Interviewer: The target is a pilus assembly protein from Moraxellaceae: MQPPRPGGIINFPIREISNLQSCYMPFVLGGGLFIPSNRPVVLGDDVFVVTSLPESSERIPLTGKVIWISHRASGTRPAGFAIQLLGEEGIKFKNAAEKLLVGKLSSANPTFTL

The starting nanobody, numbered sequentially rather than by an antibody scheme, is: EVQLQESGGGLVQAGGSLRLSCAASGSSFSSYTMGWYRQAPGKQREVVAVILPSGRTFYVDSVKGRFTISRDNAKNTVYLQMNSLKPEDTAVYYCNVMSLRRGLYIEWGKGTLVTVSS

A model of the two together, with the target as the first chain:
């Protein structure tokens, strides 16, 4: 039996509320995050992401699983992939992100995944 | 409450190898996500390798295939085996721990210096 393939580490700081609104996916169980990237990924891959939220320089480690891939940019939407956030760190990130986005999650503003 | 001590740094010639160790105090080591970070002079600290409680590993692209992170839960120790070292790997290497209950980067070791001569 072969061991699981090592994953890659992704740095993805989110500096502005508008960027968080564009990439955060509240409809994904446990929270989701769209990462603009030309990096080749496979559905179901584990990834490790070092991110940050607006209004803080604190680096937040997250584990996620690739759930969707956008291979080509379309209009204002970049190519990239979405991850489902995992574990307690994922729950903490979800709660913090939704607190920052109070009143914005159902707005008419487009996101990168819709 | 968790104390970390790195060791194994030193001066090595390019192409050489070193093995870093990080001993962790306290209980619950087997449930921690452990990582190695490095900081070169004048640069920001960057993540190098991570190992989860499950044993799943992650690497920054620049070290993939050359560095291997591992853990020994019986000894409360995480390792970084560094092969094919390059001058650009010169940095202070830091061990880092997270627990499920805390989920933060705030537990750092003191660092161990690795110098790779050309």
């Amino acid at each position: 039996m072969q061991p699981p393939r090592p994953g890659g580490i992704i740095n993805f700081p989110i500096r502005e509320i508008s960027n968080l609104q564009s990439c955060y996916m509240p409809f994904v169980l446990g929270g989701g995050l769209f990462i603009p990237s030309n990096r080749p990924v496979v559905l179901g891959d584990d990834v490790f992401v070092v991110t940050s939220l607006p209004e803080s320089s604190e680096r937040i480690p997250l584990t996620g699983k690739v759930i969707w891939i956008s291979h080509r940019a379309s209009g204002t939407r970049p190519a990239g992939f979405a991850i489902q956030l995992l574990g307690e760190e994922g729950i903490k990130f979800k709660n913090a992100a939704e607190k920052l986005l109070v009143g914005k999650l159902s707005s008419a503003n487009p996101t990168f995944t819709l | 409450e968790v104390q970390l001590q790195e060791s194994g740094g030193g001066l090595v010639q390019a192409g050489g190898s070193l093995r870093l160790s990080c001993a962790a105090s306290g209980s619950s080591f087997s449930s921690y996500t452990m990582g190695w970070y490095r900081q070169a002079p004048g640069k920001q600290r960057e993540v190098v390798a991570v190992i989860l409680p499950s044993g799943r590993t992650f690497y920054v692209d620049s070290v993939k295939g050359r560095f291997t992170i591992s853990r020994d839960n019986a000894k409360n120790t995480v390792y970084l085996q560094m092969n094919s070292l390059k001058p650009e790997d010169t940095a202070v290497y830091y061990c880092n721990v997270m627990s499920l209950r805390r989920g933060l980067y705030i537990e750092w070791g003191k660092g161990t210096l690795v110098t790779v001569s050309s």

Designer: All structures and binding changes here are computed, and none is confirmed by measurement.

Interviewer: The first step puts glutamate in place of Arg102 and proline in place of Gly103 in the binder's CDR3, where both graze the target's Lys92. Does binding rise?

Designer: No, predicted binding falls sharply, and the variant has no reliable placement. Reversing a charge near the target's Glu88 and Glu89 may cause repulsion, and proline may constrain the loop.

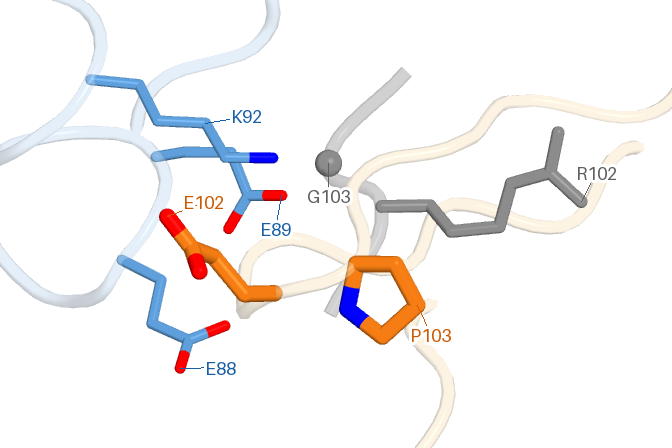
Glutamate 102 and proline 103 overlaid on the baseline pose near target Glu88, Glu89 and Lys92, with old side chains gray, new ones orange and target residues blue. In every panel, a dashed line is a polar contact in that particular model; the discussion ignores those that don't recur across predictions.

Interviewer: Next come serine in place of CDR2's Thr57 and glutamate in place of Arg101, which make backbone hydrogen bonds with target Gly7 and Glu88, respectively. Does this at least match the baseline?

Designer: No, it is predicted to fall far short, with no clear pose. Serine is less suited to an extended backbone, and glutamate may repel Glu88.

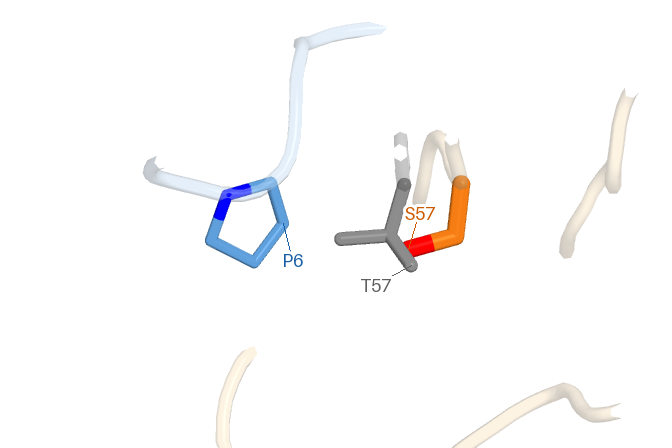
Serine at binder position 57 with target Pro6.

Interviewer: Consider tryptophan in place of Phe58 and serine in place of Arg101. Phe58 nestles among the target's Gly7, Ile9, Asp46, Val47 and Phe48. Is that a step backward?

Designer: Yes, modelled binding worsens greatly and the pose becomes uncertain. Tryptophan may be too large for that site, while serine removes a positive charge near Glu88.

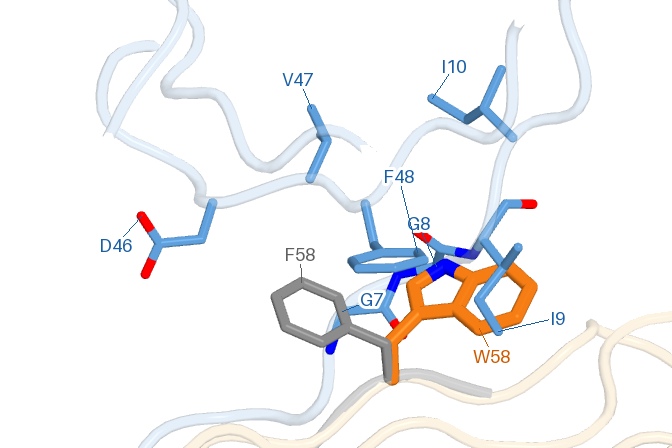
Tryptophan 58 overlaid on the baseline pose among target Gly7, Ile9, Asp46 and Phe48.

Interviewer: Take leucine in place of Val50, which touches target Phe48, and histidine in place of Arg56, which touches target Pro4 and forms a salt bridge with Asp46. Is binding unaffected?

Designer: No, it is expected to drop steeply, and docking is unresolved. Histidine, shorter and mostly neutral, probably cannot keep the salt bridge, and leucine may crowd Phe48.

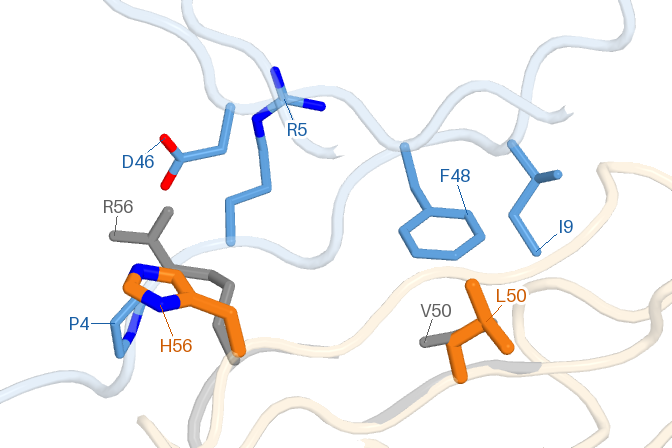
Histidine 56 and leucine 50 overlaid on the baseline pose near target Pro4, Asp46 and Phe48.

Interviewer: Binder Tyr59 rests on target Pro6 and pairs its backbone with Gly7 and Ile9. What does serine in place of Tyr59, with proline in place of Gly103, do to the complex?

Designer: It weakens the predicted complex and leaves the pose uncertain. Serine can make the same backbone bonds but has no ring to cover Pro6. The proline could also be responsible.

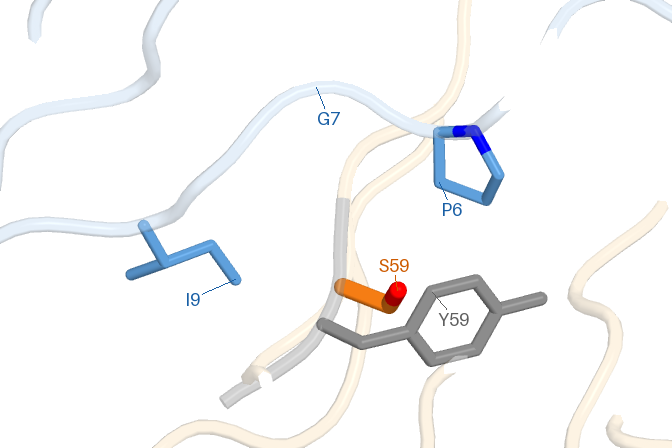
Serine at binder position 59 with target Pro6, Gly7 and Ile9.

Interviewer: Does leucine in place of Phe58, with glutamine in place of Leu100, give the target a stronger partner? Leu100, in CDR3, only brushes target Glu88.

Designer: No, a much weaker one by prediction, with no dependable pose. Leucine is hydrophobic but may not fill the space occupied by the flat ring. Glutamine's share is unknown.

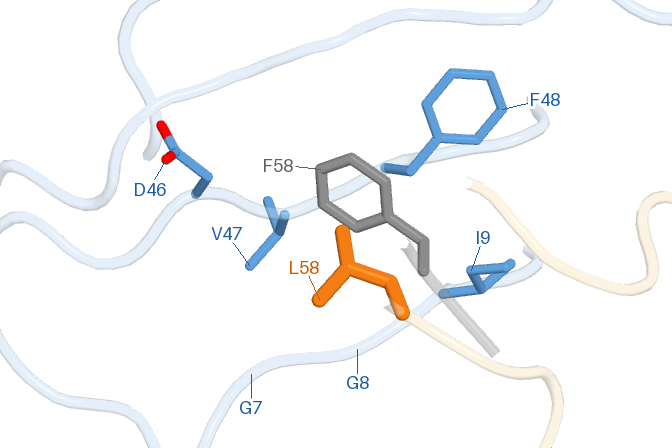
Leucine at binder position 58 with target Gly7, Ile9, Asp46 and Phe48.

Interviewer: Does binding rise with threonine in place of Leu52, which skims target Thr63, and proline in place of Gly103?

Designer: No, computed binding falls heavily, and no placement is convincing. Such light contacts explain little. Each variant with this proline has lost ground, perhaps because the loop needs glycine's flexibility, but each carries another mutation too.

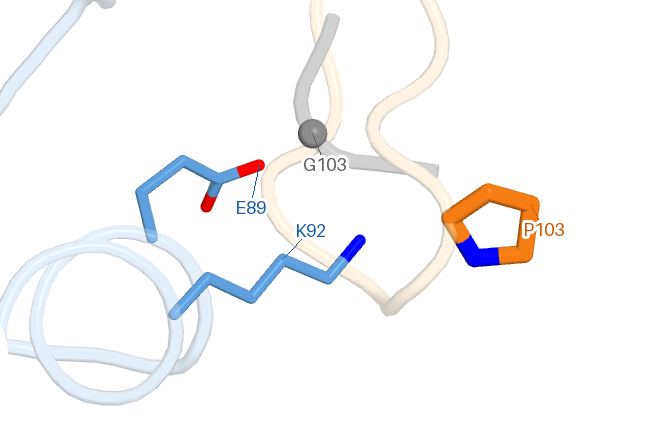
Proline 103 overlaid on the baseline pose near target Glu89 and Lys92.

Interviewer: Now CDR2 gets aspartate in place of Ser54, which has no lasting target contact, and phenylalanine in place of Thr57, whose backbone pairs with target Gly7. Does that clear the bar?

Designer: Yes, it surpasses the baseline in the prediction, and both mutations carry forward. Phe57 keeps the backbone bond and lies against the target's Pro4 and Pro6, while Asp54 finds no steady partner. Aromatic rings stack well on proline, which may explain the gain, though the mutations are not separated.

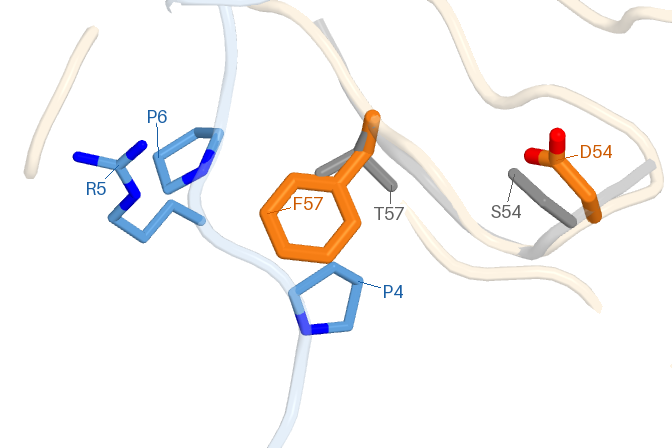
Phenylalanine 57 and aspartate 54 with target Pro4, Arg5 and Pro6.

Interviewer: Would lysine in place of CDR1's Ser31 and glutamine in place of CDR3's Ser99 be a step backward? Neither serine steadily touches the target.

Designer: Yes, predicted binding worsens greatly on this baseline, and the pose is unsettled. The contacts offer no explanation.

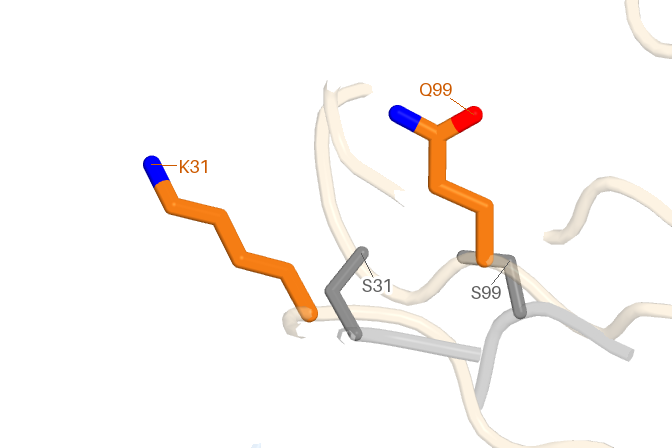
Glutamine 99 and lysine 31, with no target residue close enough to draw.

Interviewer: Suppose tyrosine goes in place of both Gly55, which has no steady contact, and Arg101, now leaning on target Glu88. Is binding left unaffected?

Designer: No, it drops far in the model, which cannot place the binder reliably. Charge near Glu88 is lost again, and replacing glycine may strain the CDR2 turn.

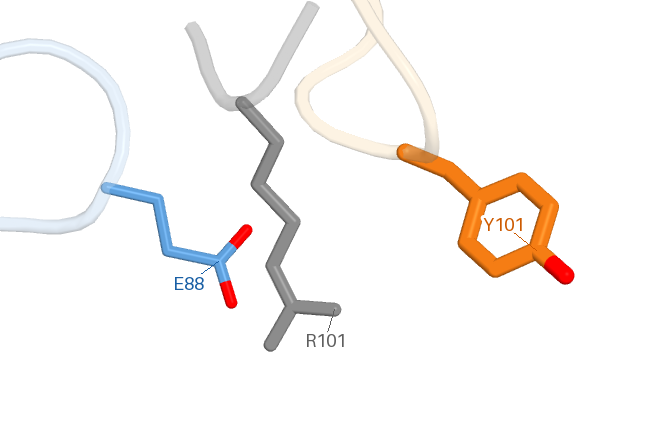
Tyrosine 101 overlaid on the baseline pose near target Glu88.

Interviewer: What about lysine in place of Arg56, the partner of target Asp46, and phenylalanine in place of CDR3's Tyr105, which lies against target Arg59?

Designer: The predicted complex is greatly weakened, with no trustworthy pose. Lysine keeps the charge but lacks arginine's reach and forked hydrogen bonding, and phenylalanine loses a hydroxyl. Either difference might matter.

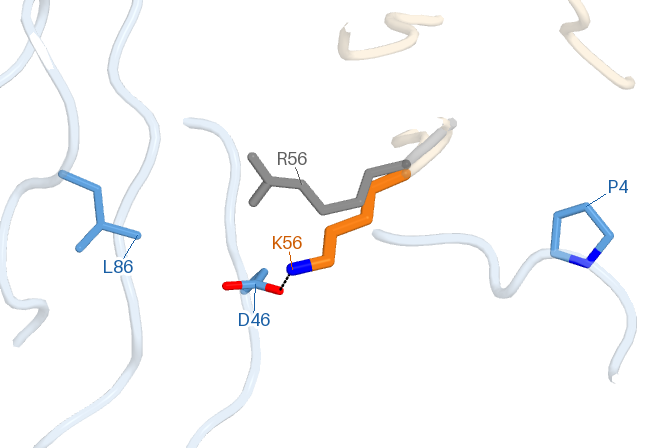
Lysine at binder position 56 with target Pro4, Asp46 and Leu86.

Interviewer: On this baseline, Leu100 touches the target's Phe48, Pro61 and Glu89, while Gly103 grazes its Arg59, Pro61 and Lys92. Does tyrosine in place of Leu100, with leucine in place of Gly103, make a stronger partner?

Designer: No, a weaker one is expected. Tyr100 merely brushes Glu88 and Glu89, and Leu103 skims Lys92. Losing the hydrophobic contact with Phe48 and Pro61 is a plausible cause, whichever mutation displaces it.

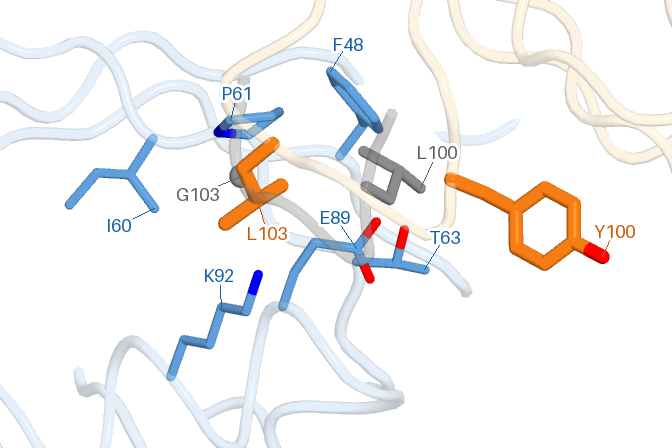
Tyrosine 100 and leucine 103 with target Phe48, Pro61, Glu89 and Lys92.

Interviewer: Try glutamate in place of Tyr59, beside target Pro6, and arginine in place of Tyr105, beside target Arg59. Does binding rise?

Designer: No, the prediction falls steeply and gives no firm pose. Glutamate probably covers proline poorly, and the new arginine may repel the target's.

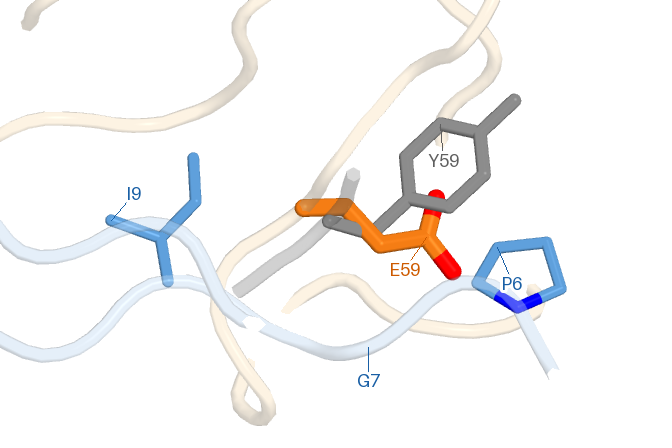
Glutamate at binder position 59 with target Pro6, Gly7 and Ile9.

Interviewer: Is a variant with histidine in place of the noncontacting Gly55 and serine in place of Arg101, next to target Glu88, at least as good as the baseline?

Designer: No, it falls well short in the calculation, with its position unresolved. Acidic, aromatic and small polar replacements for Arg101 have all accompanied losses, suggesting its charge helps, though losing Gly55 may also hurt.

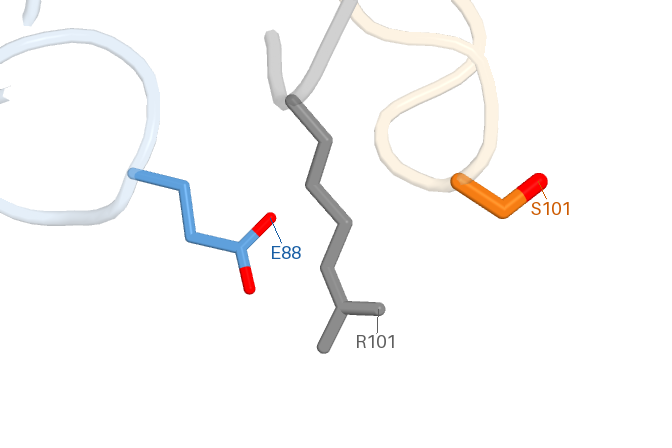
Serine 101 overlaid on the baseline pose near target Glu88.

Interviewer: Would pairing leucine in place of Phe58, amid target Ile9 and Phe48, with phenylalanine in place of Tyr105, against target Arg59, set the binder back?

Designer: Yes, modelled binding worsens badly, with no clear docking. Both mutations have appeared in other losing pairs, so neither is singled out, although Phe58 has more contact to lose.

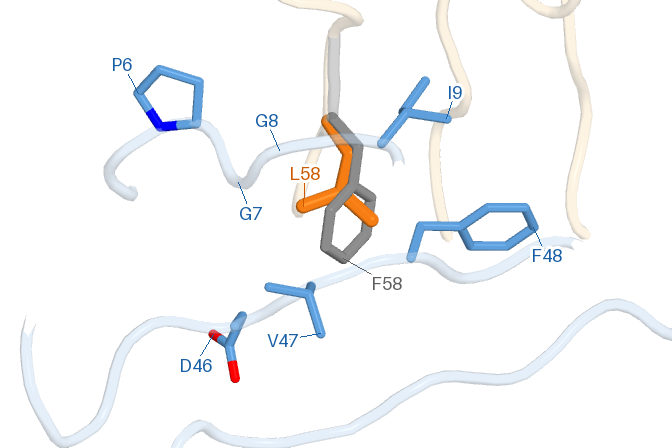
Leucine 58 overlaid on the baseline pose among target Gly7, Ile9, Asp46 and Phe48.

Interviewer: Phe57 covers target Pro4 and Pro6, and Tyr59 also covers Pro6. Does leucine in place of Phe57, with aspartate in place of Tyr59, leave binding unchanged?

Designer: No, a large drop is predicted. Both keep their backbone bonds and still touch Pro6, and binder Val60 gains contact with target Ile9, but Leu57 misses Pro4. Backbone pairing seems insufficient without the rings, and aspartate may pay for being partly buried.

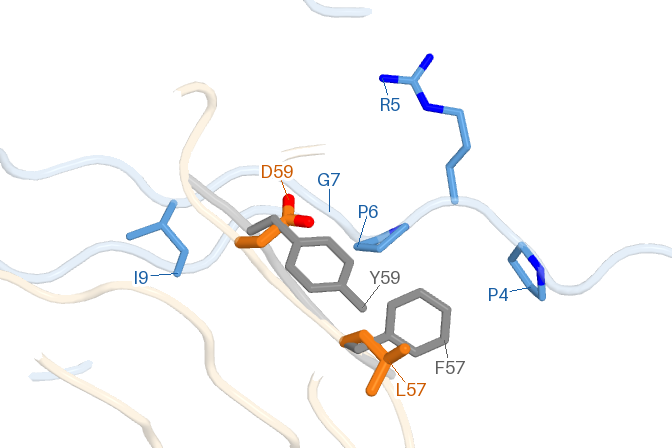
Aspartate 59 and leucine 57 with target Pro4, Pro6, Gly7 and Ile9.

Interviewer: What do leucine in place of Met98 and tryptophan in place of Leu100 do to the complex? Both old CDR3 residues touch target Phe48 and Pro61, and Leu100 also meets Glu89.

Designer: They strengthen it in the prediction, and this becomes the baseline. Leu98 keeps methionine's contacts. Trp100 lies against the target's Glu58, Ile60, Pro61, Lys92 and Phe93, with a hydrogen bond to Glu58 and a backbone one to Lys92. Binder Thr33 now meets target Phe48, and Val50 and Val60 meet Ile9. Tryptophan's broad ring and hydrogen-bond donor probably suit this partly polar patch, though Leu98 may contribute.

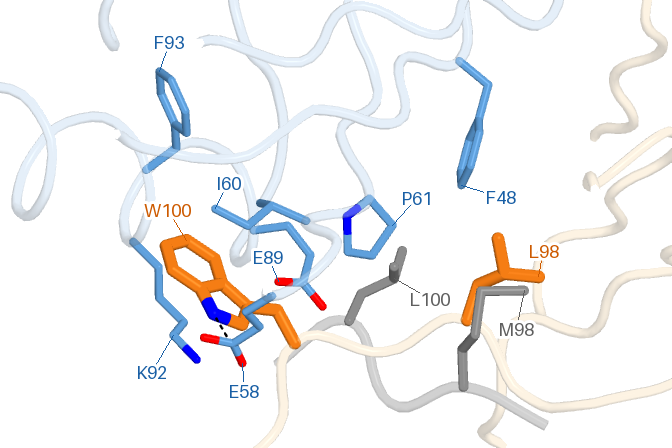
Tryptophan 100 and leucine 98 near target Phe48, Glu58, Pro61 and Phe93, with the earlier binder overlaid on the variant's pose.

Interviewer: Val50 sits against target Ile9 and Phe48, and Leu98 against Phe48 and Pro61. Does isoleucine in place of each give a stronger partner?

Designer: No, a far weaker one is predicted, without a secure pose. Isoleucine adds bulk at 50 and moves the branch point at 98, so the fit around Phe48 seems to depend on shape as well as hydrophobicity.

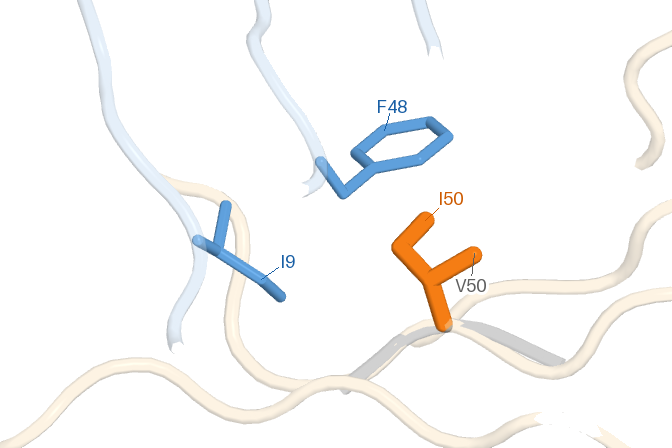
Isoleucine at binder position 50 with target Ile9 and Phe48.

Interviewer: Lysine in place of Ser31 and glutamine in place of Ser99 come up again. Ser31 still has no steady contact, while Ser99 now grazes target Pro61 and Glu89. Does binding rise?

Designer: Yes, predicted binding rises, and both are kept. Their own contacts are unchanged, but binder Trp100 now reaches target Leu53, and Arg102 approaches the like-charged Lys92 of the target. The effect may be indirect, through loop positioning. Since this pair lost heavily before Leu98 and Trp100 arrived, its value appears to depend on the surrounding sequence.

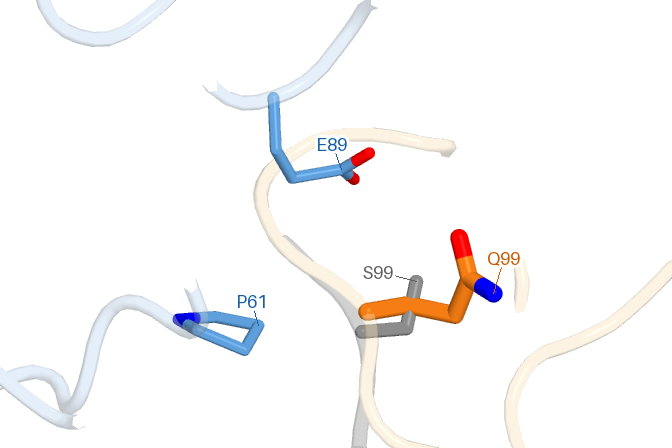
Glutamine at binder position 99 with target Pro61 and Glu89.

Interviewer: Which design is best overall?

Designer: That last one, with Lys31, Asp54, Phe57, Leu98, Gln99 and Trp100. It is predicted to bind far better than the start, with a confidently modelled interface: EVQLQESGGGLVQAGGSLRLSCAASGSSFSKYTMGWYRQAPGKQREVVAVILPDGRFFYVDSVKGRFTISRDNAKNTVYLQMNSLKPEDTAVYYCNVLQWRRGLYIEWGKGTLVTVSS

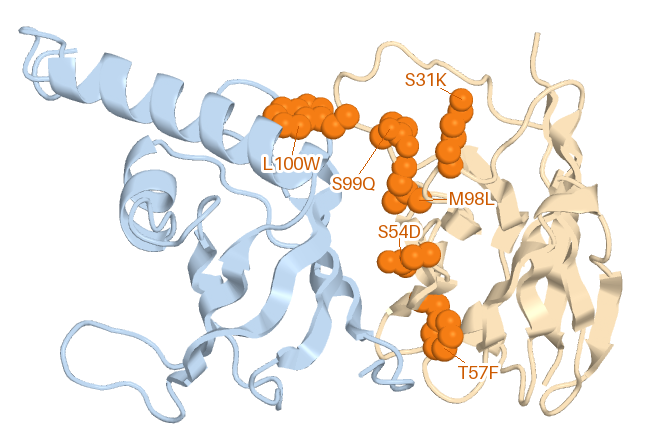
The final complex, with the target pale blue, the binder pale orange and side chains that differ from the start as orange spheres.

Interviewer: What does this target want from a binder?

Designer: The predictions favor a CDR2 backbone paired with the target's Gly7 and Ile9, carrying aromatic rings at 57 and 59 against Pro6 and phenylalanine at 58 between Ile9 and Phe48. They favor closely fitting hydrophobic residues around Phe48, namely Val50 and Leu98, and tryptophan at 100 reaching the target's Ile60, Phe93 and Glu58.

Charges complete the modelled interface: binder Arg56 pairs with target Asp46, framework Asp61 with Arg39, and Arg102 with Glu88 and Glu89, while Arg101 makes a backbone bond to Lys92.

The predictions argue against replacing those binder arginines, Tyr105 or the glycines at 55 and 103, against resizing Phe58 or enlarging Val50, and against small or acidic residues at 59. Even conservative swaps can be costly. Because every step changes two residues, these preferences remain inferences.